# Reshaping a minibinder's interface with a coxsackievirus and adenovirus receptor homolog

The target is a coxsackievirus and adenovirus receptor homolog from Siluroidei.

Target sequence: MNVSWIFFTFLLLIHTVPVQSVEGFIGESVILPCTFTQNPPVVFWRDEGTRTVCDISGGEASFDEQHSNYKHRVQIFPSKIKEGNFSIKLSNLQHSDGGTYTCTDPSKGLDQQVQLKVEEKPTTPEGKGRRVTPESTSTQRNGDSPRRADDLLTFLLGCALLYSLTF

Starting minibinder: MKIYKKIYKILKKKYKIYKKKATKENRMHFSYARALLKMLKKEIKKGGSKENIEKIFEYIIKIFEVIIKLMQ

The predicted pose of the binder on its target:
Amino acid sequence: MNVSWIFFTFLLLIHTVPVQSVEGFIGESVILPCTFTQNPPVVFWRDEGTRTVCDISGGEASFDEQHSNYKHRVQIFPSKIKEGNFSIKLSNLQHSDGGTYTCTDPSKGLDQQVQLKVEEKPTTPEGKGRRVTPESTSTQRNGDSPRRADDLLTFLLGCALLYSLTF
Amino acid sequence: MKIYKKIYKILKKKYKIYKKKATKENRMHFSYARALLKMLKKEIKKGGSKENIEKIFEYIIKIFEVIIKLMQ
């Protein structure tokens, strides 16, 4: 059993970032979750095309850099920001809103990703609907970000870099 | 405030230089840097506290370090 394989596998387990999934219907609203255990002074929300959804600074939303796709459709929850909750509400969902969103604390280089799936509402009550089943598949985890052993992670990253340079 | 305005102009100039060499890997970081530069400009213009201005400056420097690292 090769030591480098064990080390690589361990790094993958530590570096796995949980990806939350959220589903919404066209024309309705959805909450994109984001929480940090510290209360960062600045948080950036971006879509996967690097377009700005909004910026949060000092507990207030800034739309100065907002992409026109999101104009008038984004709200923050100011009372929750002091608790480290930087979730946003995206309203009037469109098909083009589907994809990955990134919530980033630039001071720590930490980010969280949220997958948004946008669906059409069922329009026909033709009996056995497809899977528009009640909430049994809801996996909206309001869980904390995985705890990180920052000191341990820093040490292991240093070891990985040394190992790579050696080989 | 004059010194901070001069620093802002230097950072904006460096941002424009770095952006000419943007890669797919650091595109997101340029979006962060642009937002932070705009926040810095606003804070300087309103006569914000030295602490707030320097905090934004620190974030910009950290983002520039990542941008440069990802250019390689």

All structures here are computed, and whether a substitution strengthens, weakens or maintains binding is likewise predicted rather than measured.

## Helix 2 and the target's central strands

The first trial is Y32T. The binder's Tyr32, on helix 2, rests against the target's Phe44, Arg46 and Thr104 and hydrogen-bonds to Thr104. Carrying Y32T, the binder is predicted to bind far more weakly than the starting design, which remains the incumbent, or best design so far. No reliable bound structure emerges. Threonine keeps a hydroxyl but probably cannot cover the surface that a broad, flat ring does.

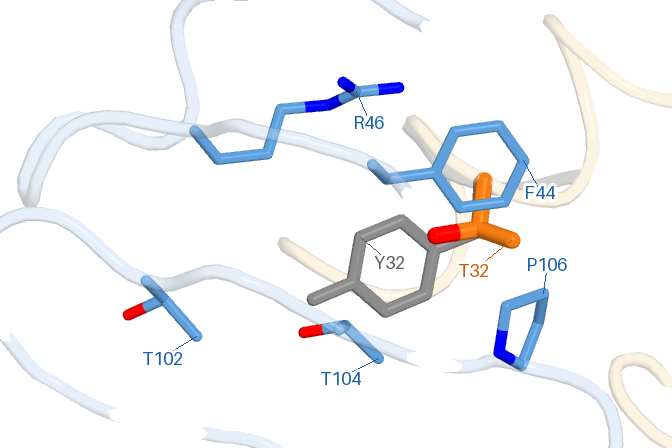
Y32T overlaid on the earlier pose near target Phe44, Arg46 and Thr104, with the old side chain gray, the new one orange and target residues blue. The close-ups each come from a single predicted structure, whose polar contacts are dashed; the description keeps to bonds found in a majority of the models.

Next come S31V and K42F, both on helix 2. The binder's Ser31 touches and hydrogen-bonds to target Arg46, while its Lys42 forms a salt bridge with target Asp64. With these in place, the binder is expected to bind much worse, and the pair is dropped. The complex cannot be modelled with confidence. Valine lacks serine's hydroxyl and phenylalanine lacks lysine's charge, so either loss could be responsible.

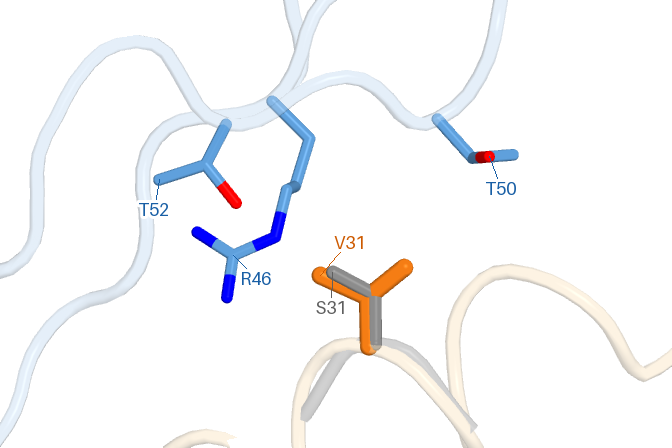
S31V overlaid on the earlier pose beside target Arg46, Thr50 and Thr52.

The third trial pairs L11I with M28N. The binder's Leu11, on helix 1, has no lasting target contact, whereas Met28 on helix 2 lies against target Arg46 and Thr50. Against the incumbent, the pair loses heavily on predicted binding and is discarded. Its placement on the target is uncertain. Short, polar asparagine may be a poor replacement for methionine's long nonpolar chain, though L11I could also disturb the fold.

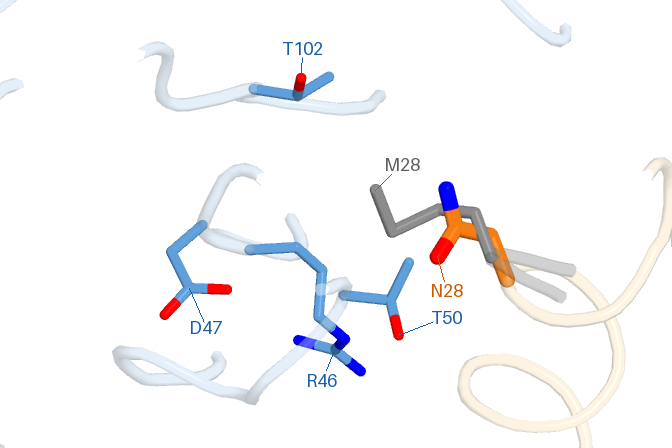
M28N near target Arg46, Asp47 and Thr50.

Y32H returns to the binder's ring on target Phe44, Arg46 and Thr104. It comes with V66K on helix 3, where valine makes no steady contact. After these substitutions, the binder shows a gain in predicted affinity and becomes the incumbent. His32 packs on the same target residues without tyrosine's hydrogen bond, and Lys66 grazes target Gly109 and Asn142. The pose shifts, and the binder's Ser31 stops packing on Arg46 but still hydrogen-bonds to it. A flat ring seems to matter more at position 32 than a hydroxyl, although the gain cannot be assigned to either substitution alone.

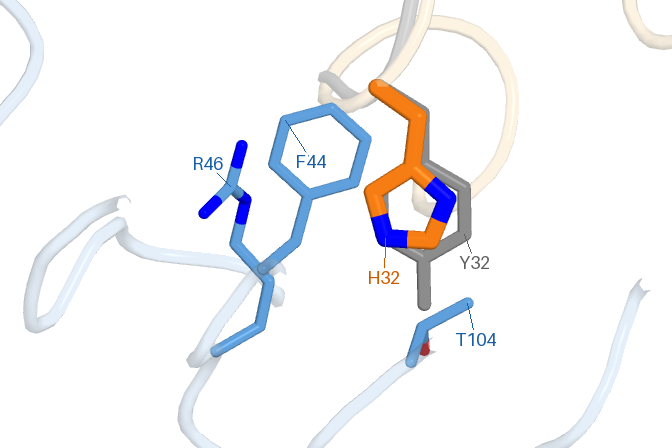
Y32H among target Phe44, Arg46 and Thr104, with the old binder overlaid on the new pose.

L36Y alters the next turn of helix 2, where the binder's leucine sits on target Phe44. Carrying it, the binder is impaired in predicted binding, so Leu36 stays. Tyrosine reaches target Val42 and Pro106 as well as Phe44, but the binder moves and its His32 loses contact with Arg46. The larger side chain probably finds room at the expense of existing packing.

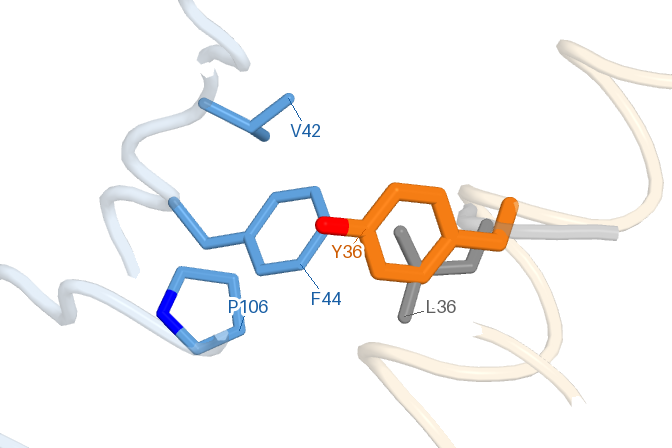
L36Y beside target Val42, Phe44 and Pro106.

The following trial combines M39Q and K69S. In the incumbent, Met39 on helix 2 packs against target Val42, and Lys69 on helix 3 has no regular target partner. This variant is expected to bind worse and is set aside. In a shifted pose, Gln39 only brushes target Val42, Phe44 and Ser57, while Ser69 stays clear. A polar amide plausibly suits this partly hydrophobic patch less than methionine does, though K69S may contribute.

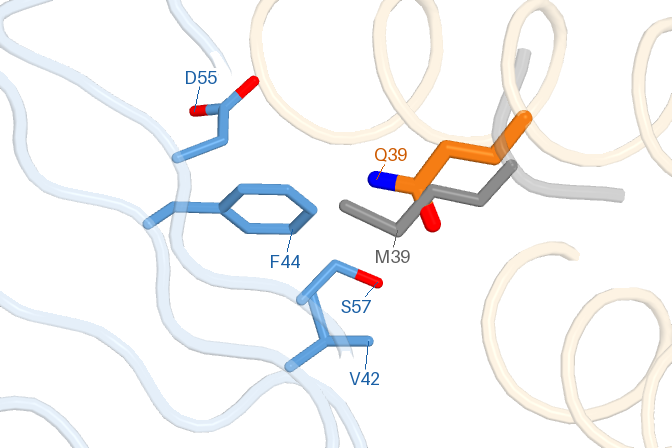
M39Q near target Val42, Phe44, Asp55 and Ser57.

## The acidic loop and the end of helix 3

K42R changes the binder's salt-bridge partner for target Asp64. Alongside it, E65S replaces the binder's own Glu65, a helix 3 residue with no steady target contact. Against the incumbent, the pair likely ties on predicted binding and is not adopted. The pose shifts, but Arg42 keeps the bridge and Ser65 gains no contact. Either positive side chain appears to serve at position 42.

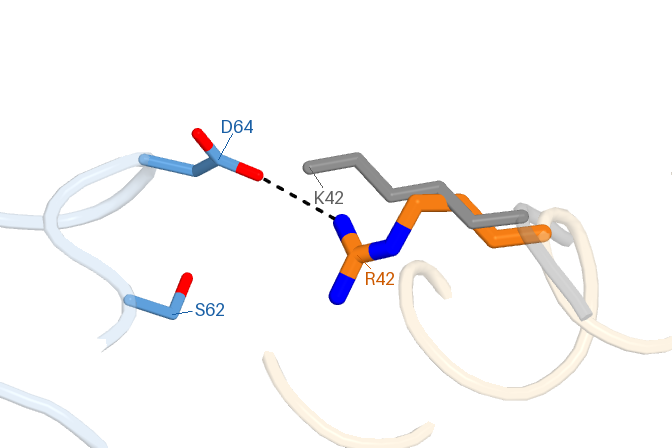
K42R near target Ser62 and Asp64.

E65S appears again, now with Q72E at the binder's C-terminus. Neither original residue consistently touches the target. After these substitutions, the binder shows rough parity in predicted affinity, and the incumbent stands. Despite a change in pose, neither new residue engages the target, which probably explains why their charges matter little.

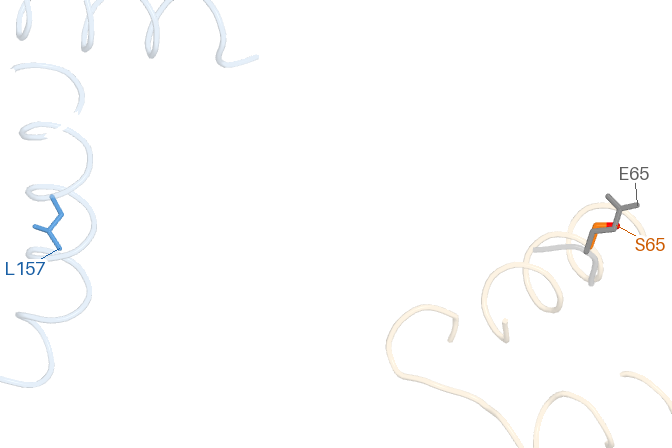
E65S on the binder, with target Leu157.

R34K acts on helix 2, where the binder's arginine packs against target Glu65 and forms a salt bridge with it. Carrying lysine, the binder is essentially unchanged in predicted binding, so Arg34 is retained. Lys34 preserves both interactions, and in the adjusted pose the binder's Lys38 also touches target Asp64. The acidic loop seems to need a positive partner without preferring arginine's particular shape.

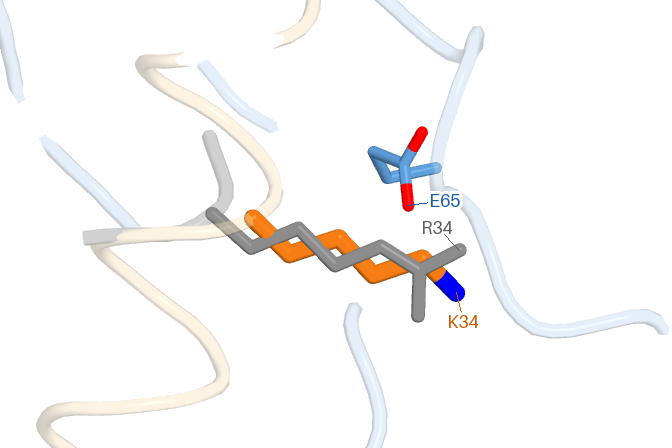
R34K beside target Glu65.

M39E puts an acid where the binder's methionine meets target Val42. With it in place, the binder is expected to bind far worse, and Met39 is kept. No dependable complex is obtained. Like glutamine, glutamate gives up nonpolar packing, and its charge may also be repelled by nearby target Asp55.

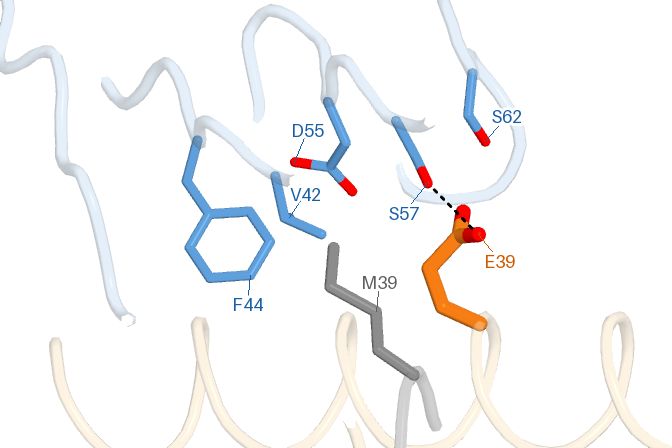
M39E near target Val42, Phe44, Asp55 and Ser57.

I68W enlarges a binder residue late in helix 3 that has no persistent target contact. Against the incumbent, it roughly ties on predicted binding and is not carried forward. Tryptophan finds no steady partner either, so its extra hydrophobic surface apparently goes unused.

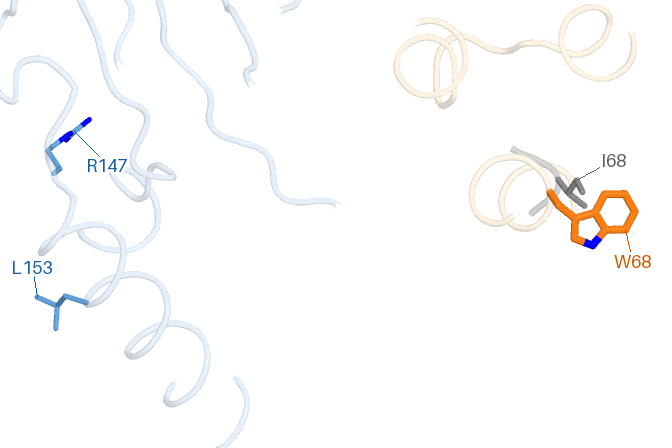
I68W with target Arg147 and Leu153.

M28N is now paired with K38E. The binder's Met28 lies on target Arg46 and Thr50, and its Lys38 packs against and forms a salt bridge with target Glu65. After these substitutions, the binder shows a large loss in predicted affinity, and both are dropped. The model gives no trustworthy pose. Charge reversal would set acid against acid, but M28N also featured in an earlier large loss, so K38E cannot be singled out.

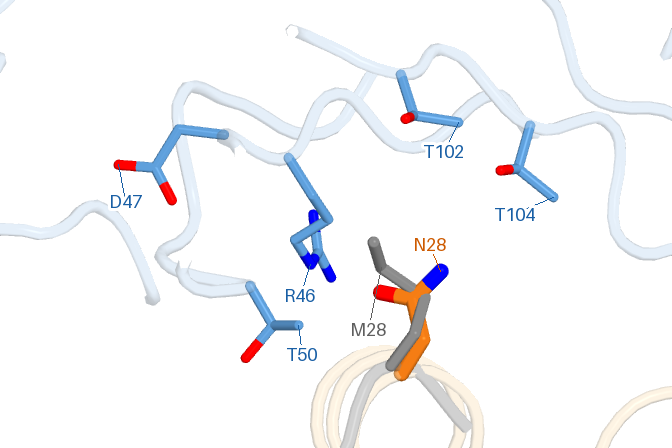
M28N near target Arg46, Asp47 and Thr50.

## Around target Phe44 and the proline loops

A35K lengthens the small helix 2 residue that sits directly on target Phe44. Carrying it, the binder is impaired in predicted binding, and Ala35 remains. Lysine packs on target Phe44 and Asp55, forms salt bridges with Asp55 and Asp64, and hydrogen-bonds to Ser62. However, the pose shifts and the binder's Lys42 loses its own bridge to Asp64. The new interactions probably do not repay the disturbance of fitting a long side chain into alanine's space.

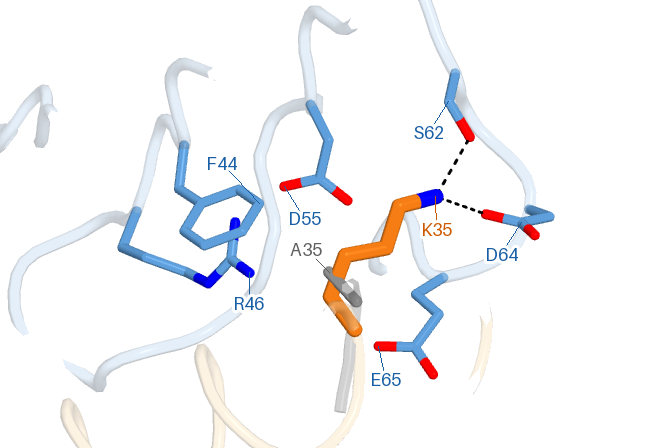
A35K among target Phe44, Asp55, Ser62 and Asp64.

Y59L lies on helix 3, where the incumbent's tyrosine touches target Pro41 and Ser107. With leucine in place, the binder is expected to bind better, and this variant becomes the incumbent. Leu59 gives up Pro41, keeps Ser107 and picks up target Val42 and Pro106. A compact aliphatic side chain seems to nestle against these nonpolar residues better than the longer aromatic one.

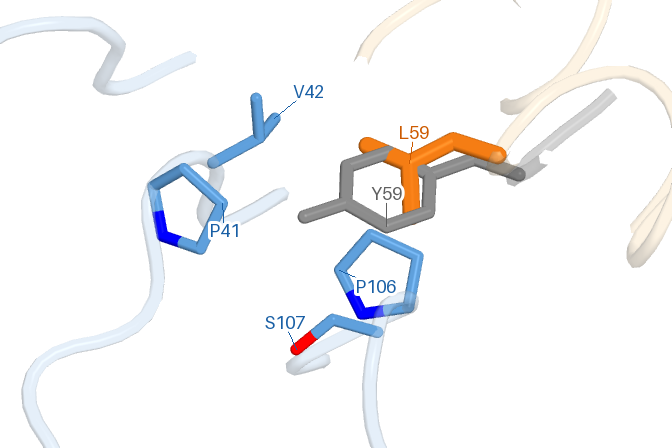
Y59L among target Pro41, Val42, Pro106 and Ser107.

A35L and K66F are tried together. The binder's Ala35 rests on target Phe44, and its Lys66 just reaches target Gly109. Against the incumbent, the pair loses by a wide margin on predicted binding and is discarded. The binder has no well-defined position on the target. Crowding at position 35 would agree with the lysine trial, though Phe66 may share the blame.

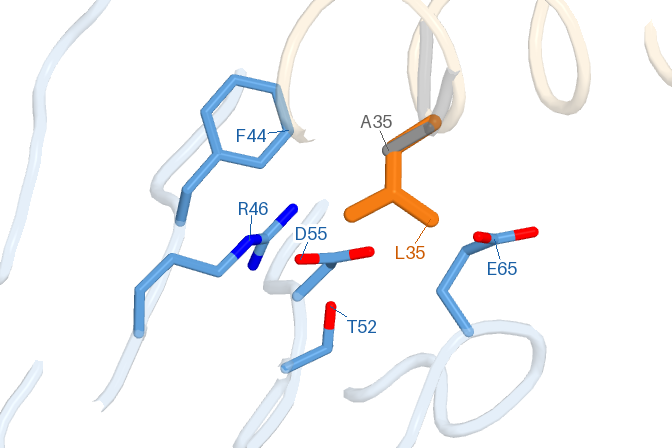
A35L overlaid on the earlier pose near target Phe44, Arg46 and Asp55.

S31K and L36R replace the binder's hydrogen-bond partner for target Arg46 and its leucine on target Phe44. After these substitutions, predicted affinity falls far below the incumbent's, and neither is kept. No convincing bound arrangement is found. Lysine would bring positive charge close to Arg46, and arginine would push a charge into a hydrophobic contact. Either could account for the loss.

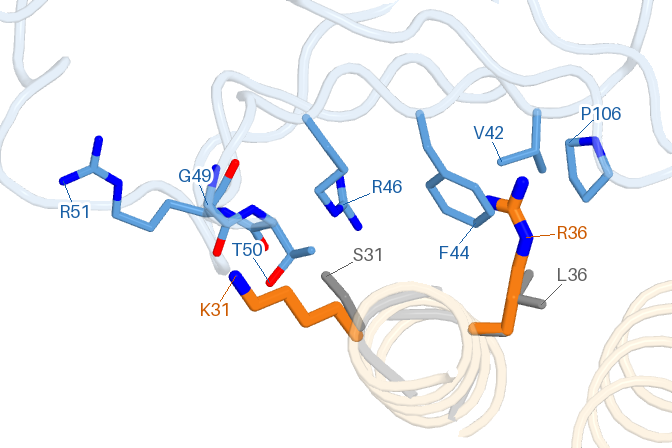
L36R and S31K overlaid on the earlier pose near target Val42, Phe44, Arg46 and Thr50.

S31A and H32Q change adjacent binder residues: the serine bonded to target Arg46, and the histidine packed on Phe44, Arg46 and Thr104. Carrying both, the binder is severely impaired in predicted binding, so the incumbent holds. Ala31 barely reaches target Arg46 and Thr50, and Gln32 retains only Phe44. The binder's Arg27 also loses a hydrogen bond to Thr50. Removing both hydroxyl and ring probably loosens the hold on Arg46, though their separate costs are unknown.

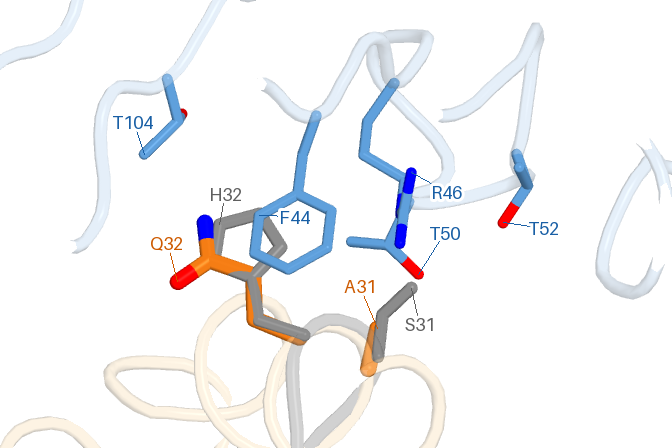
H32Q and S31A near target Phe44, Arg46, Thr50 and Thr104.

A35Q places a neutral, polar side chain where the binder's alanine meets target Phe44. This variant is expected to bind worse, and alanine stays. Gln35 packs on target Phe44 and Asp55 and hydrogen-bonds to Ser62. The pose moves, however, separating the binder's Met39 from target Asp55 and Ser57, and its Leu59 from target Val42. Charged, nonpolar and neutral polar replacements at position 35 have all accompanied losses, which points to size as the shared problem.

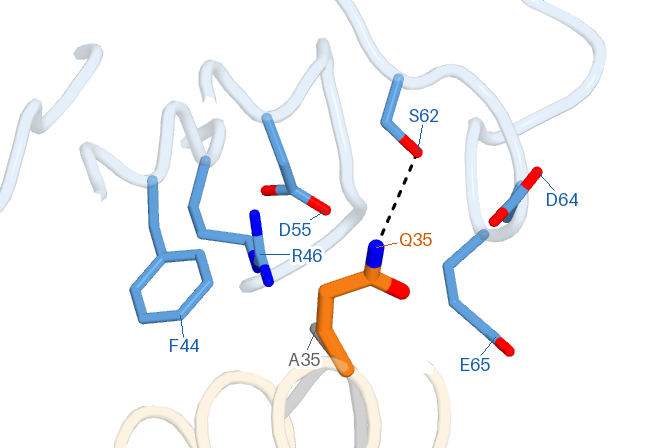
A35Q among target Phe44, Asp55 and Ser62.

K55M and I63T both fall on the binder's helix 3, where neither Lys55 nor Ile63 steadily contacts the target. Against the incumbent, the pair wins on predicted binding and is adopted. Met55 packs on target Pro41, the residue that position 59 gave up earlier. Thr63 makes no lasting contact, and the binder's Arg27 loses its hydrogen bond to target Thr50. Nonpolar packing on the proline is a plausible source of the gain, but an indirect effect of I63T cannot be excluded.

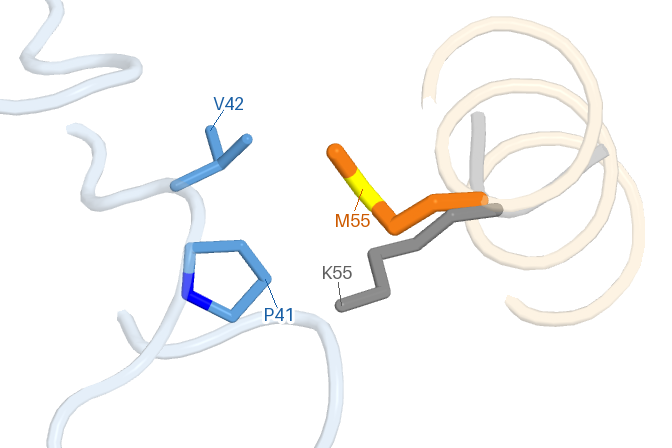
K55M near target Pro41 and Val42.

## What the target asks of a binder

The best design overall carries Y32H, K55M, Y59L, I63T and V66K. It is predicted to bind far better than the starting design, and its interface is modelled with confidence.

Final sequence: MKIYKKIYKILKKKYKIYKKKATKENRMHFSHARALLKMLKKEIKKGGSKENIEMIFELIIKTFEKIIKLMQ

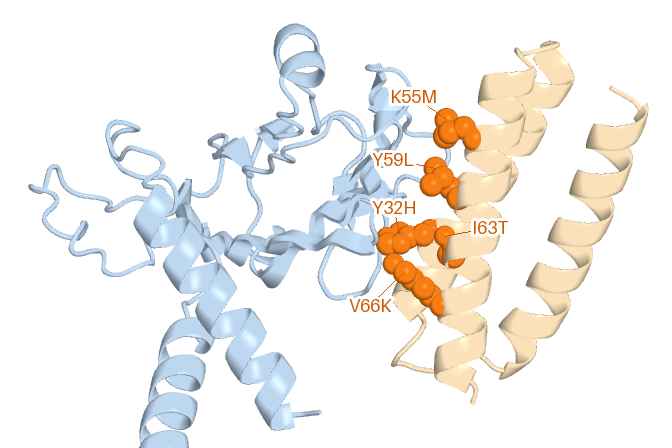
The final complex, with the target pale blue, the binder pale orange and side chains that differ from the start as orange spheres.

The predictions favor a binder whose helix 2 lies closely across target Phe44 and Arg46. That means a flat ring at binder position 32, where histidine appears in the best design, a small alanine at 35, and nonpolar leucine and methionine at 36 and 39. Met28 and the hydrogen-bonding Ser31 appear worth keeping beside target Arg46, although each was changed only in combination. Next to them, the binder's Arg27 packs on target Thr50 and bonds to the backbone of Gly49.

Facing target Asp64 and Glu65, the predictions favor positive side chains at binder positions 34, 38 and 42, with lysine and arginine apparently interchangeable at 34 and 42. On helix 3, they favor leucine at 59 against target Val42, Pro106 and Ser107, and probably methionine at 55 against Pro41. The binder's Lys62 adds a hydrogen bond to the backbone of target Ser107.

The changes to avoid are removing the ring at binder position 32, enlarging 35 or 36, making 39 polar or acidic, and probably placing an acid opposite the target's acidic loop. The substitutions tried at binder positions 65, 68 and 72 make little predicted difference. Around target Phe44, preserving the close fit is favored over adding contacts that displace it.